Engineer: The target is archaeal RNase P component 2: MGVKEFRHRYIVFEIDAPRAIERWELIKEFQRRASQMGLDQSDEIRPWLTAFQTNRGILRCSHCDKDKAIELLTSISEVGDDRVKISISTITTSGTIRKAKESL

The starting design is a 76-residue minibinder: SMYLNIIYNLIDMAAEGEEDAVDSVAKVFKELVAKDKEEAKEVFKEAIKEIDKRIGENSKLFRKMKKKLIKIAKKL

In silico complex, binder last:
């Protein structure tokens, strides 16, 4: 029996925004929402931005938390100190970061 | 701390080749320095420690990141 049976899921998402969004702005909202939703139980399962290019990115989460991670992403409607309005939608999910990167 | 976790996420992204994460780390730290100098001192110490661990794999990128943070930290 394993002490920990985590597997990761990689969610490819896309941002619609009136300006470029920076990695730190996004990570800040991810961490705040993850805390609110109880998704930050350990460093290994905390939602984690693994890639971000222009308006698409990849969020890593525990495979057990896929649906909650999608909810986290789609619930974000503002980022940054200027509270710019954004919307985030999901494109696809995969079990490997390599496959997720094909959708960037 | 929230800021430290943001910086750790950005360090991981830089390690995977996301070079723009370097500027993001600098920007986050600059914001923290302006907001809370005592937390900034603690975050700087931990961030430099983590960066030093990574230099063996992506030395140019992490040396650049380190230089940027040191420059900002001179304002503390």
């Amino acid at each position: 029996m394993g002490v920990k049976e985590f597997r990761h899921r990689y969610i490819v998402f896309e941002i619609d925004a009136p300006r470029a969004i920076e990695r730190w702005e996004l990570i800040k909202e991810f961490q705040r929402r993850a805390s609110q939703m109880g998704l930050d139980q350990s460093d290994e399962i905390r939602p984690w931005l693994t890639a971000f290019q222009t308006n698409r990115g990849i969020l890593r989460c525990s495979h057990c938390d896929k649906d909650k991670a999608i909810e986290l992403l789609t619930s974000i409607s503002e980022v940054g100190d200027d509270r710019v309005k954004i919307s985030i939608s999901t494109i696809t999910t995969s079990g490997t970061i390599r496959k997720a990167k094909e959708s960037l | 701390s929230m800021y430290l976790n943001i910086i750790y996420n950005l360090i991981d992204m830089a390690a995977e080749g996301e070079e723009d994460a370097v500027d993001s780390v600098a920007k986050v730290f600059k914001e923290l320095v302006a907001k809370d100098k005592e937390e900034a001192k603690e975050v700087f110490k931990e961030a430099i420690k983590e960066i030093d661990k990574r230099i063996g794999e992506n030395s140019k990128l992490f040396r650049k990141m380190k230089k940027k943070l040191i420059k900002i930290a001179k304002k503390l």

Where do they meet?

Analyst: Binder helix 1 lies across the target's helical Arg23, Trp24, Ile27 and Lys28, and its strand from Trp48 to Phe52. Binder Asn9 hydrogen-bonds to the target's Leu49 backbone, Glu18 in the binder's loop pairs with target Arg23, and binder helix 2 covers target Trp24. All structures and outcomes here are model predictions, so experiments might show different binding effects.

Engineer: The first round mutates the binder with p.Asp20Glu and p.Lys64Arg. What happens?

Analyst: It comes out far behind in the prediction. The longer Glu20 in helix 2 forms a salt bridge with target Arg23, while position 64 in helix 4 stays off the interface. Helix 1 loses contacts with target Trp24, Gln31 and Trp48, which may outweigh the bridge.

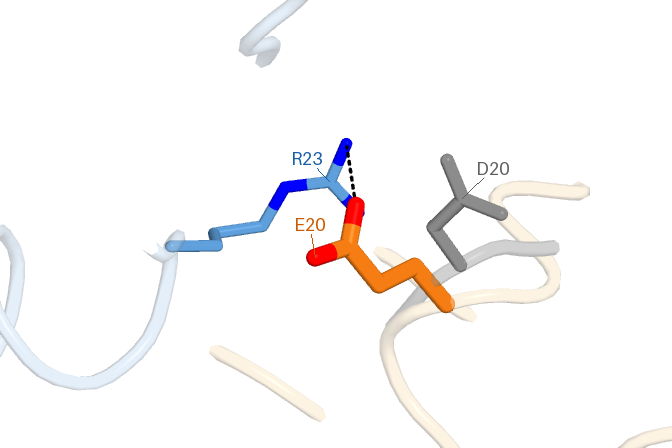
The p.Asp20Glu mutation beside target Arg23, with old side chains gray, new ones orange and target residues blue. The close-ups each come from a single predicted structure, whose polar contacts are dashed; the discussion ignores those that don't recur across predictions.

Engineer: And p.Tyr8Lys with p.Val28Ala?

Analyst: The modelled interface improves, making this the current lead. Lys8 in helix 1 still rests against target Trp48, and Ala28 in helix 2 against target Trp24. Binder Tyr3 gains a hydrogen bond to target Lys28, and binder Leu10 reaches target Trp24. Smaller alanine may let the helices settle closer, though neither mutation is tested alone.

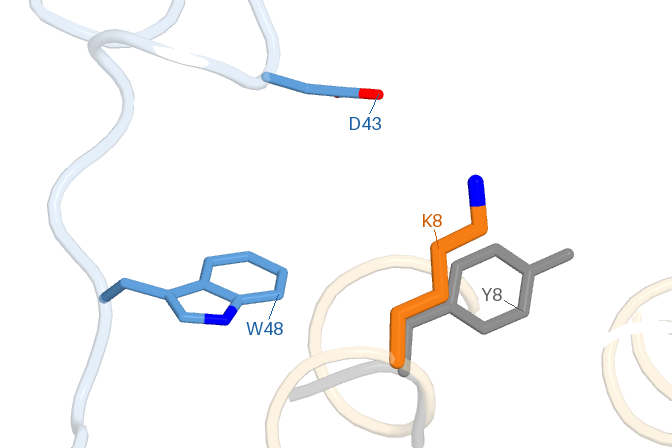
The p.Tyr8Lys mutation with target Asp43 and Trp48.

Engineer: What about p.Asn9Met and p.Met13Ile, both in helix 1?

Analyst: The calculation strongly disfavors them. Methionine's side chain cannot replace Asn9's hydrogen bond to the target backbone, and it lies against target Arg46, Pro47 and Trp48. Met13 spans target Arg23 and Leu49 to Ala51, whereas the shorter, branched isoleucine touches only target Trp48.

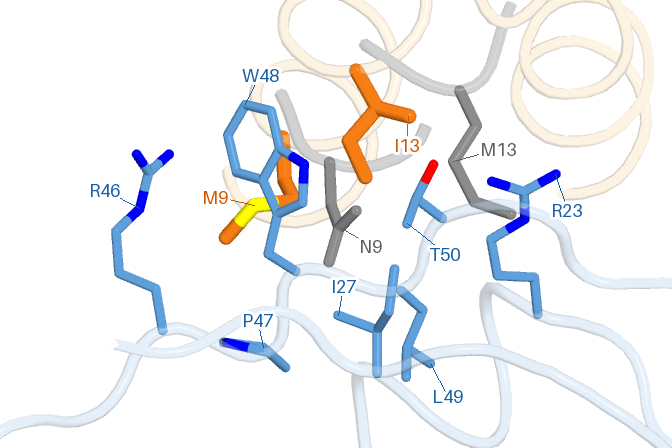
The p.Asn9Met and p.Met13Ile mutations with target Arg23, Ile27 and Arg46 to Thr50.

Engineer: How do p.Tyr3Glu and p.Glu18Lys fare?

Analyst: They fall far behind in the prediction, with no reliable placement of the binder. In the current lead, Tyr3 in helix 1 bonds to target Lys28 and Glu18 pairs with target Arg23. Lysine would put like charges together there, a plausible cost.

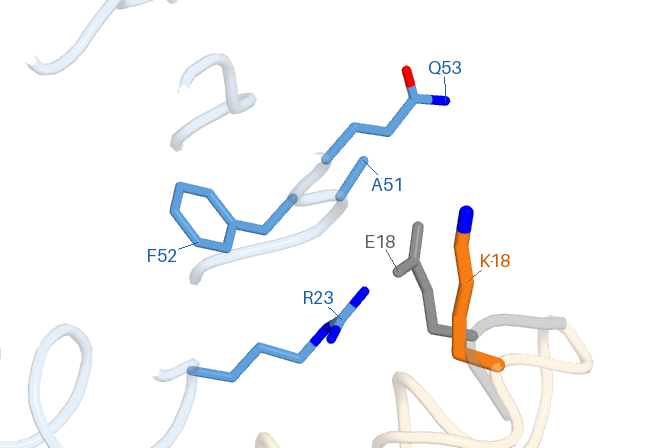
The p.Glu18Lys mutation, laid onto the earlier pose, with target Arg23, Ala51, Phe52 and Gln53.

Engineer: Next come p.Tyr3Ala and p.Asn9Thr.

Analyst: These are heavily disfavored, and the binder's position becomes uncertain. Alanine has no hydroxyl to offer target Lys28, and threonine, although polar, may be too short to reach the target's Leu49 backbone.

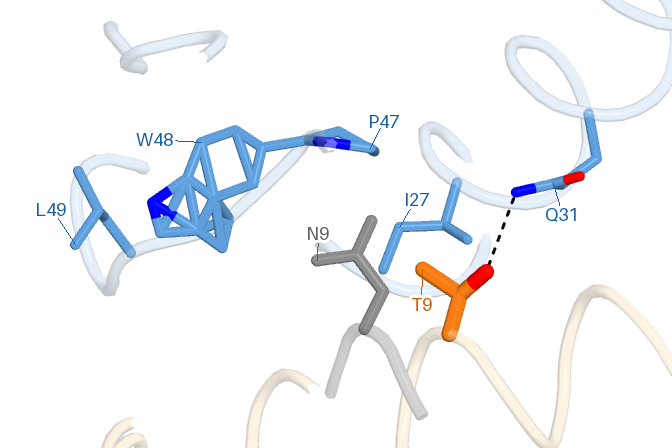
The p.Asn9Thr mutation with target Ile27, Gln31 and Pro47 to Leu49.

Engineer: What do p.Asp20His and p.Glu31Lys do in helix 2?

Analyst: The prediction is about level, so the current lead stays. His20 gives up the salt bridge that Asp20 now makes with target Arg23. Lys31 still touches target Trp24 but trades glutamate's partner, target Lys28, for target Asp81. The gains and losses may cancel.

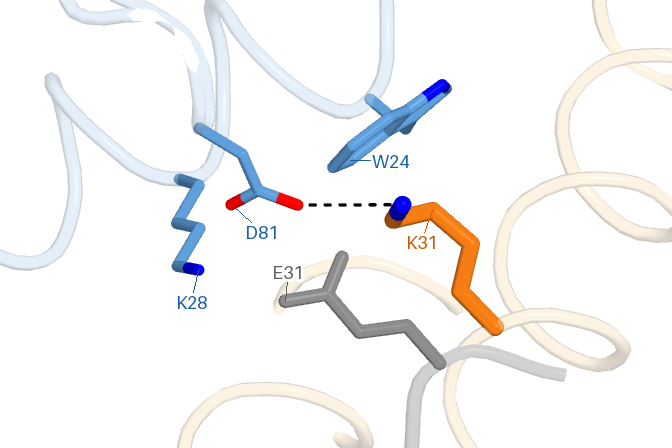
The p.Glu31Lys mutation with target Trp24, Lys28 and Asp81.

Engineer: And p.Glu18Arg with p.Lys27Arg?

Analyst: That pair comes out behind in the prediction. Arg27 in helix 2 keeps lysine's salt bridge to target Glu22 and its contact with target Trp24. Arg18 turns attraction to target Arg23 into repulsion, making it the likelier cause.

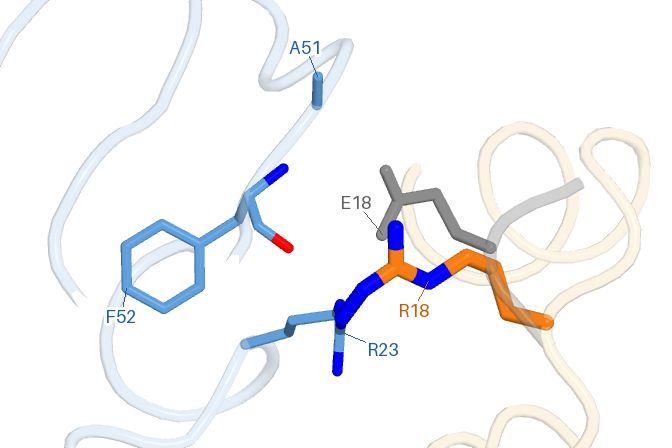
The p.Glu18Arg mutation with target Arg23, Ala51 and Phe52.

Engineer: How about p.Asn9Arg with p.Ser24Ala?

Analyst: The calculation strongly disfavors this variant and finds no dependable binding arrangement. Arginine is probably too long for Asn9's place between target Ile27 and the strand. Binder Ser24, in helix 2 against target Trp24, also loses its hydroxyl.

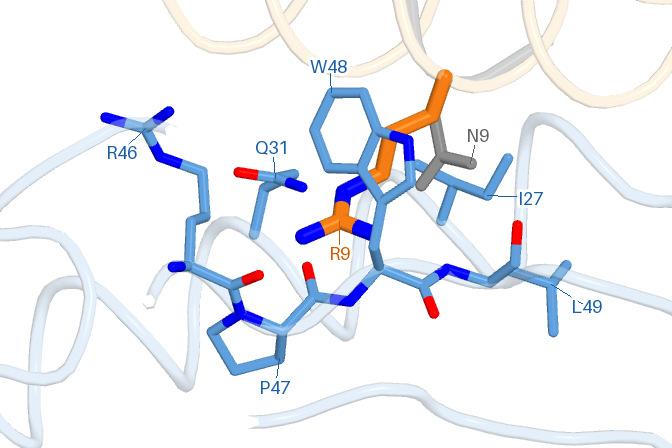
The p.Asn9Arg mutation, laid onto the earlier pose, with target Ile27, Gln31 and Arg46 to Leu49.

Engineer: What follows from p.Lys8Ser and p.Asn9Trp?

Analyst: The modelled interface deteriorates sharply. Short Ser8 no longer reaches target Trp48. Trp9 lies against target Phe30 and Trp48 without the backbone hydrogen bond, and the binder shifts, perhaps to make room for the rings.

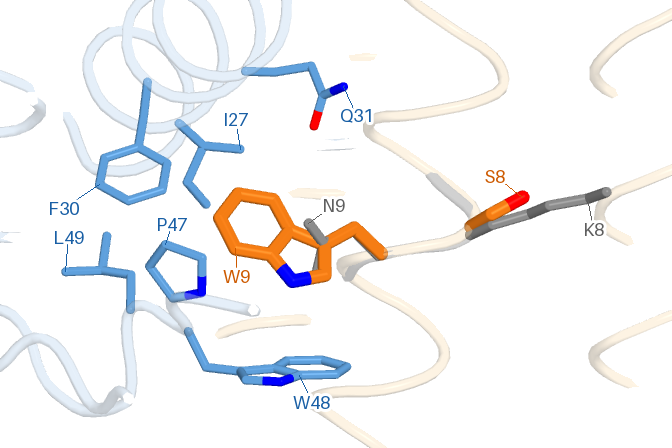
The p.Asn9Trp and p.Lys8Ser mutations, with the old binder laid onto the new pose, near target Ile27, Phe30, Trp48 and Leu49.

Engineer: And p.Asn9Lys with p.Met13Phe?

Analyst: They come out far behind in the prediction. Lys9 bonds to the target backbone at Ile45 instead of Leu49. Phe13 touches the strand but loses methionine's contacts with target Arg23 and Ala51. A hydrogen bond elsewhere seems a poor substitute.

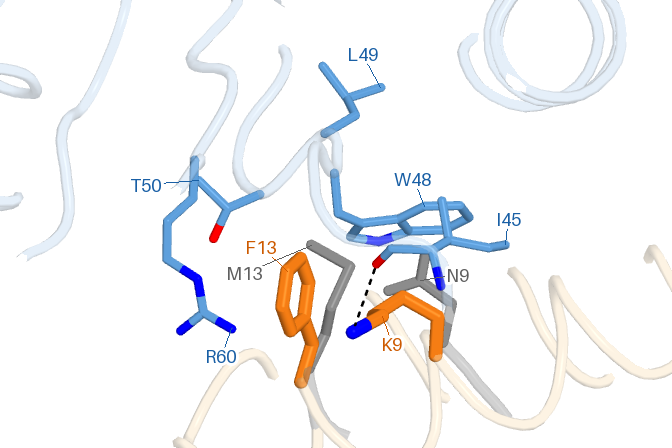
The p.Met13Phe and p.Asn9Lys mutations, with the old binder laid onto the new pose, near target Ile45 and Trp48 to Thr50.

Engineer: The next round pairs p.Met2Val with p.Asn9Gly.

Analyst: It is strongly disfavored, and the model cannot place the binder with confidence. Valine shortens the side chain that meets target Lys28 and Gln31 at the start of helix 1. Glycine removes Asn9's side chain altogether and tends to destabilize helices.

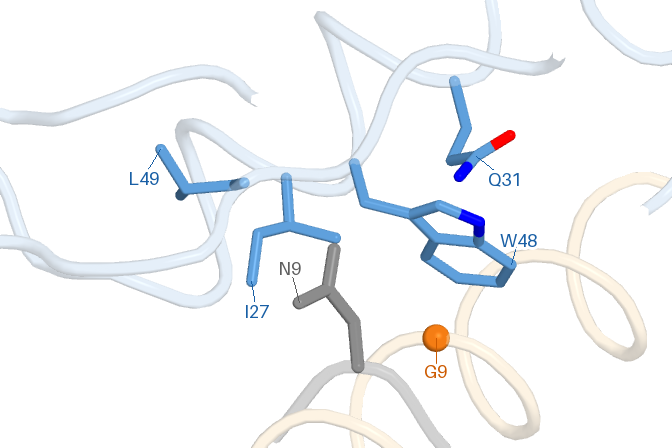
The p.Asn9Gly mutation with target Ile27, Gln31, Trp48 and Leu49.

Engineer: What about p.Tyr3Phe and p.Leu10Phe in helix 1?

Analyst: The modelled interface deteriorates greatly. Phe3, lacking a hydroxyl, swaps the bond to target Lys28 for contact with target Trp24. Phe10 keeps leucine's neighbors, target Arg23, Trp24 and Ile27, but its bulk may explain why binder Asn9 stops packing against target Leu49.

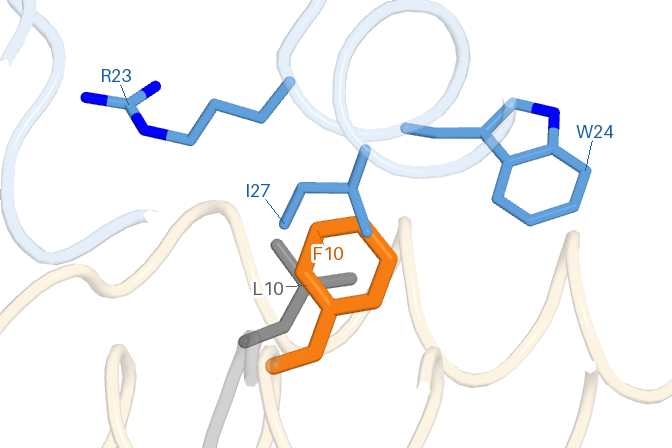
The p.Leu10Phe mutation with target Arg23, Trp24 and Ile27.

Engineer: And p.Glu18Tyr with p.Ala21Tyr?

Analyst: The prediction puts them far behind. Tyr18 abandons the salt bridge to target Arg23 for target Trp48 and Thr50. In helix 2, Ala21 only grazes target Arg23, while Tyr21 reaches target Ile27 and bonds to the target's Pro47 and Leu49 backbone. These contacts come with a displaced binder that loses its hold on target Lys28.

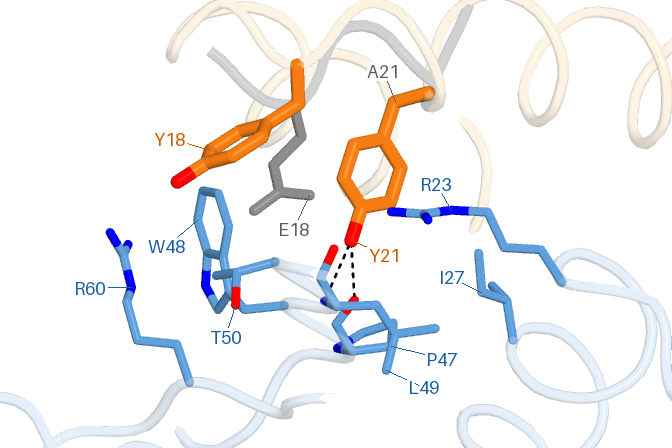
The p.Glu18Tyr and p.Ala21Tyr mutations, with the old binder laid onto the new pose, near target Arg23, Ile27 and Pro47 to Thr50.

Engineer: How do p.Leu10Tyr and p.Asp20Trp compare?

Analyst: The calculation disfavors them by a wide margin. Tyr10 retains target Ile27 but loses target Arg23 and Trp24. Trp20 replaces a salt bridge with packing against target Arg23 and the strand, and bonds to the target's Thr50 backbone. The large rings may crowd the site.

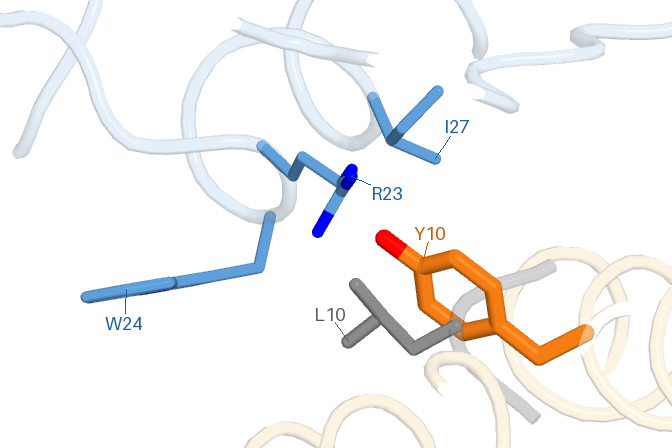
The p.Leu10Tyr mutation with target Arg23, Trp24 and Ile27.

Engineer: What about p.Ser24Met with p.Glu31Leu?

Analyst: They come out far behind in the prediction, with no trustworthy docked structure. Both original residues touch target Trp24. Methionine may overfill serine's space, and leucine cannot pair with either charge nearby, target Lys28 or Asp81.

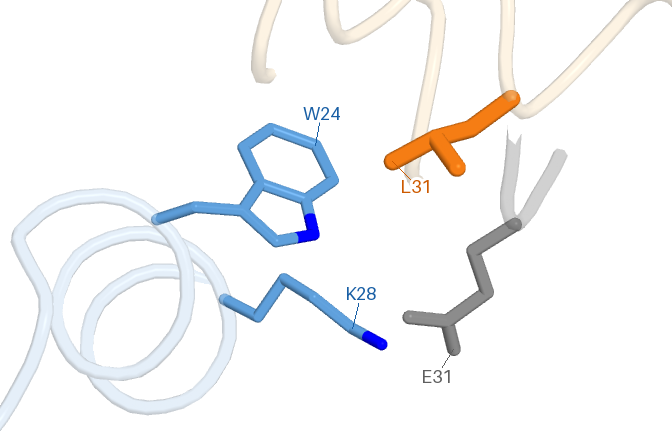
The p.Glu31Leu mutation with target Trp24 and Lys28.

Engineer: And p.Ile6Val with p.Glu31Asp?

Analyst: The calculation favors these, and they join the current lead. Val6 in helix 1 keeps isoleucine's contacts with target Trp24, Ile27 and Lys28. Asp31 keeps the bridge to target Lys28, though it remains near target Asp81. Binder Ser24 now bonds to the target's Trp24 backbone, and binder Lys35 pairs with target Asp81. Trimming a carbon from each may allow a closer fit.

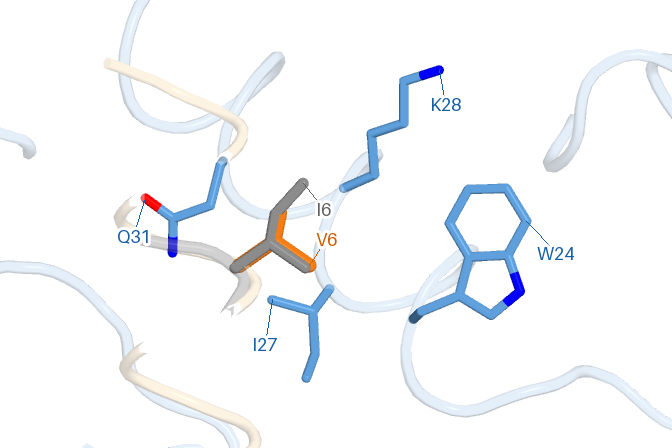
The p.Ile6Val mutation with target Trp24, Ile27, Lys28 and Gln31.

Engineer: What happens with p.Tyr3Phe and p.Leu10Ile?

Analyst: The pair is heavily disfavored, leaving the binding arrangement unresolved. Phe3 again lacks the hydroxyl for target Lys28. Isoleucine branches nearer the backbone than leucine and may fit poorly among target Arg23, Trp24 and Ile27.

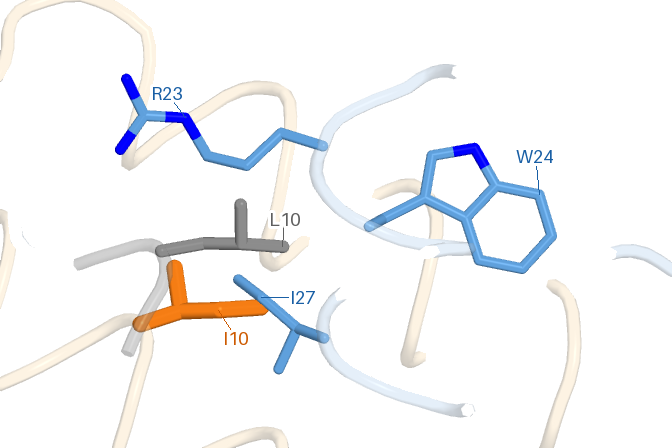
The p.Leu10Ile mutation with target Arg23, Trp24 and Ile27.

Engineer: And p.Lys8Arg with p.Lys27Glu?

Analyst: The modelled interface deteriorates markedly. Arg8 makes no lasting contact, where lysine rests on target Trp48. Glu27 loses the bridge to target Glu22 and only brushes target Trp24, as might be expected when one acid replaces another's positive partner.

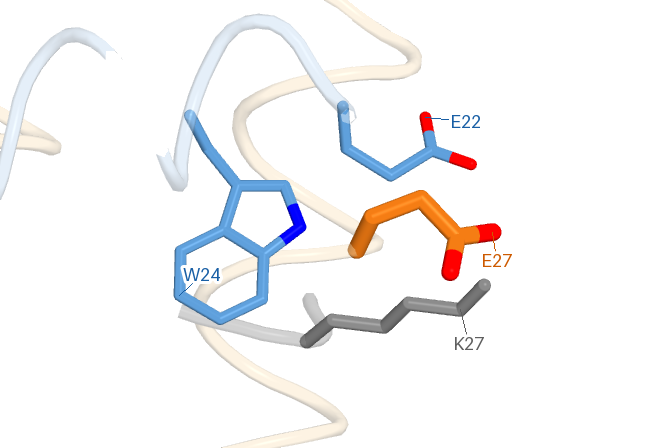
The p.Lys27Glu mutation with target Glu22 and Trp24.

Engineer: How about p.Val6Phe with p.Lys27Val?

Analyst: They land far behind in the prediction, and no convincing complex emerges. Phenylalanine probably overfills valine's space among target Trp24, Ile27 and Lys28, while Val27 has no charge for target Glu22.

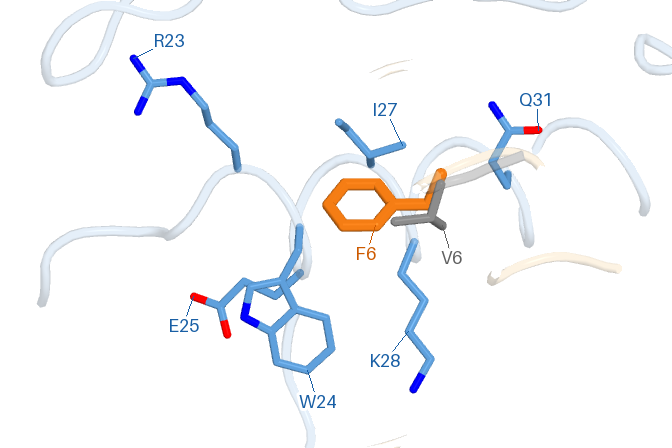
The p.Val6Phe mutation, laid onto the earlier pose, with target Arg23 to Glu25, Ile27, Lys28 and Gln31.

Engineer: Which design is best overall?

Analyst: The one carrying p.Ile6Val, p.Tyr8Lys, p.Val28Ala and p.Glu31Asp, which comes out far ahead of the start, with a confidently predicted interface. Its sequence is: SMYLNVIKNLIDMAAEGEEDAVDSVAKAFKDLVAKDKEEAKEVFKEAIKEIDKRIGENSKLFRKMKKKLIKIAKKL

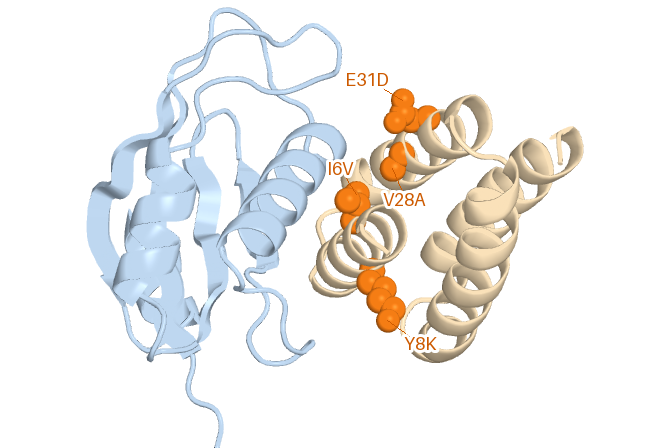
The final complex, target pale blue and binder pale orange, with side chains that differ from the start as orange spheres.

Engineer: So what does this target want from a binder?

Analyst: Mutations come in pairs, so individual roles are inferred. The predictions favor compact aliphatic side chains around target Trp24 and Ile27, namely binder Val6, Leu10 and Ala28. Along the target strand, they favor binder Asn9 bonding to the backbone, flexible Met13 beside it, and Lys8 and Asp12 against target Trp48. Every variant replacing Asn9 falls far behind.

Around that core, they favor binder Glu18 facing target Arg23, a positive residue at binder position 27 facing target Glu22, and binder Tyr3 and Asp31 facing target Lys28. Lysine at binder position 31 also appears tolerated, pairing with target Asp81.

They disfavor aromatic rings at binder positions 6, 9, 10 and 13, charge reversals at 18 and 27, and extra contacts that come at the cost of shifting helix 1.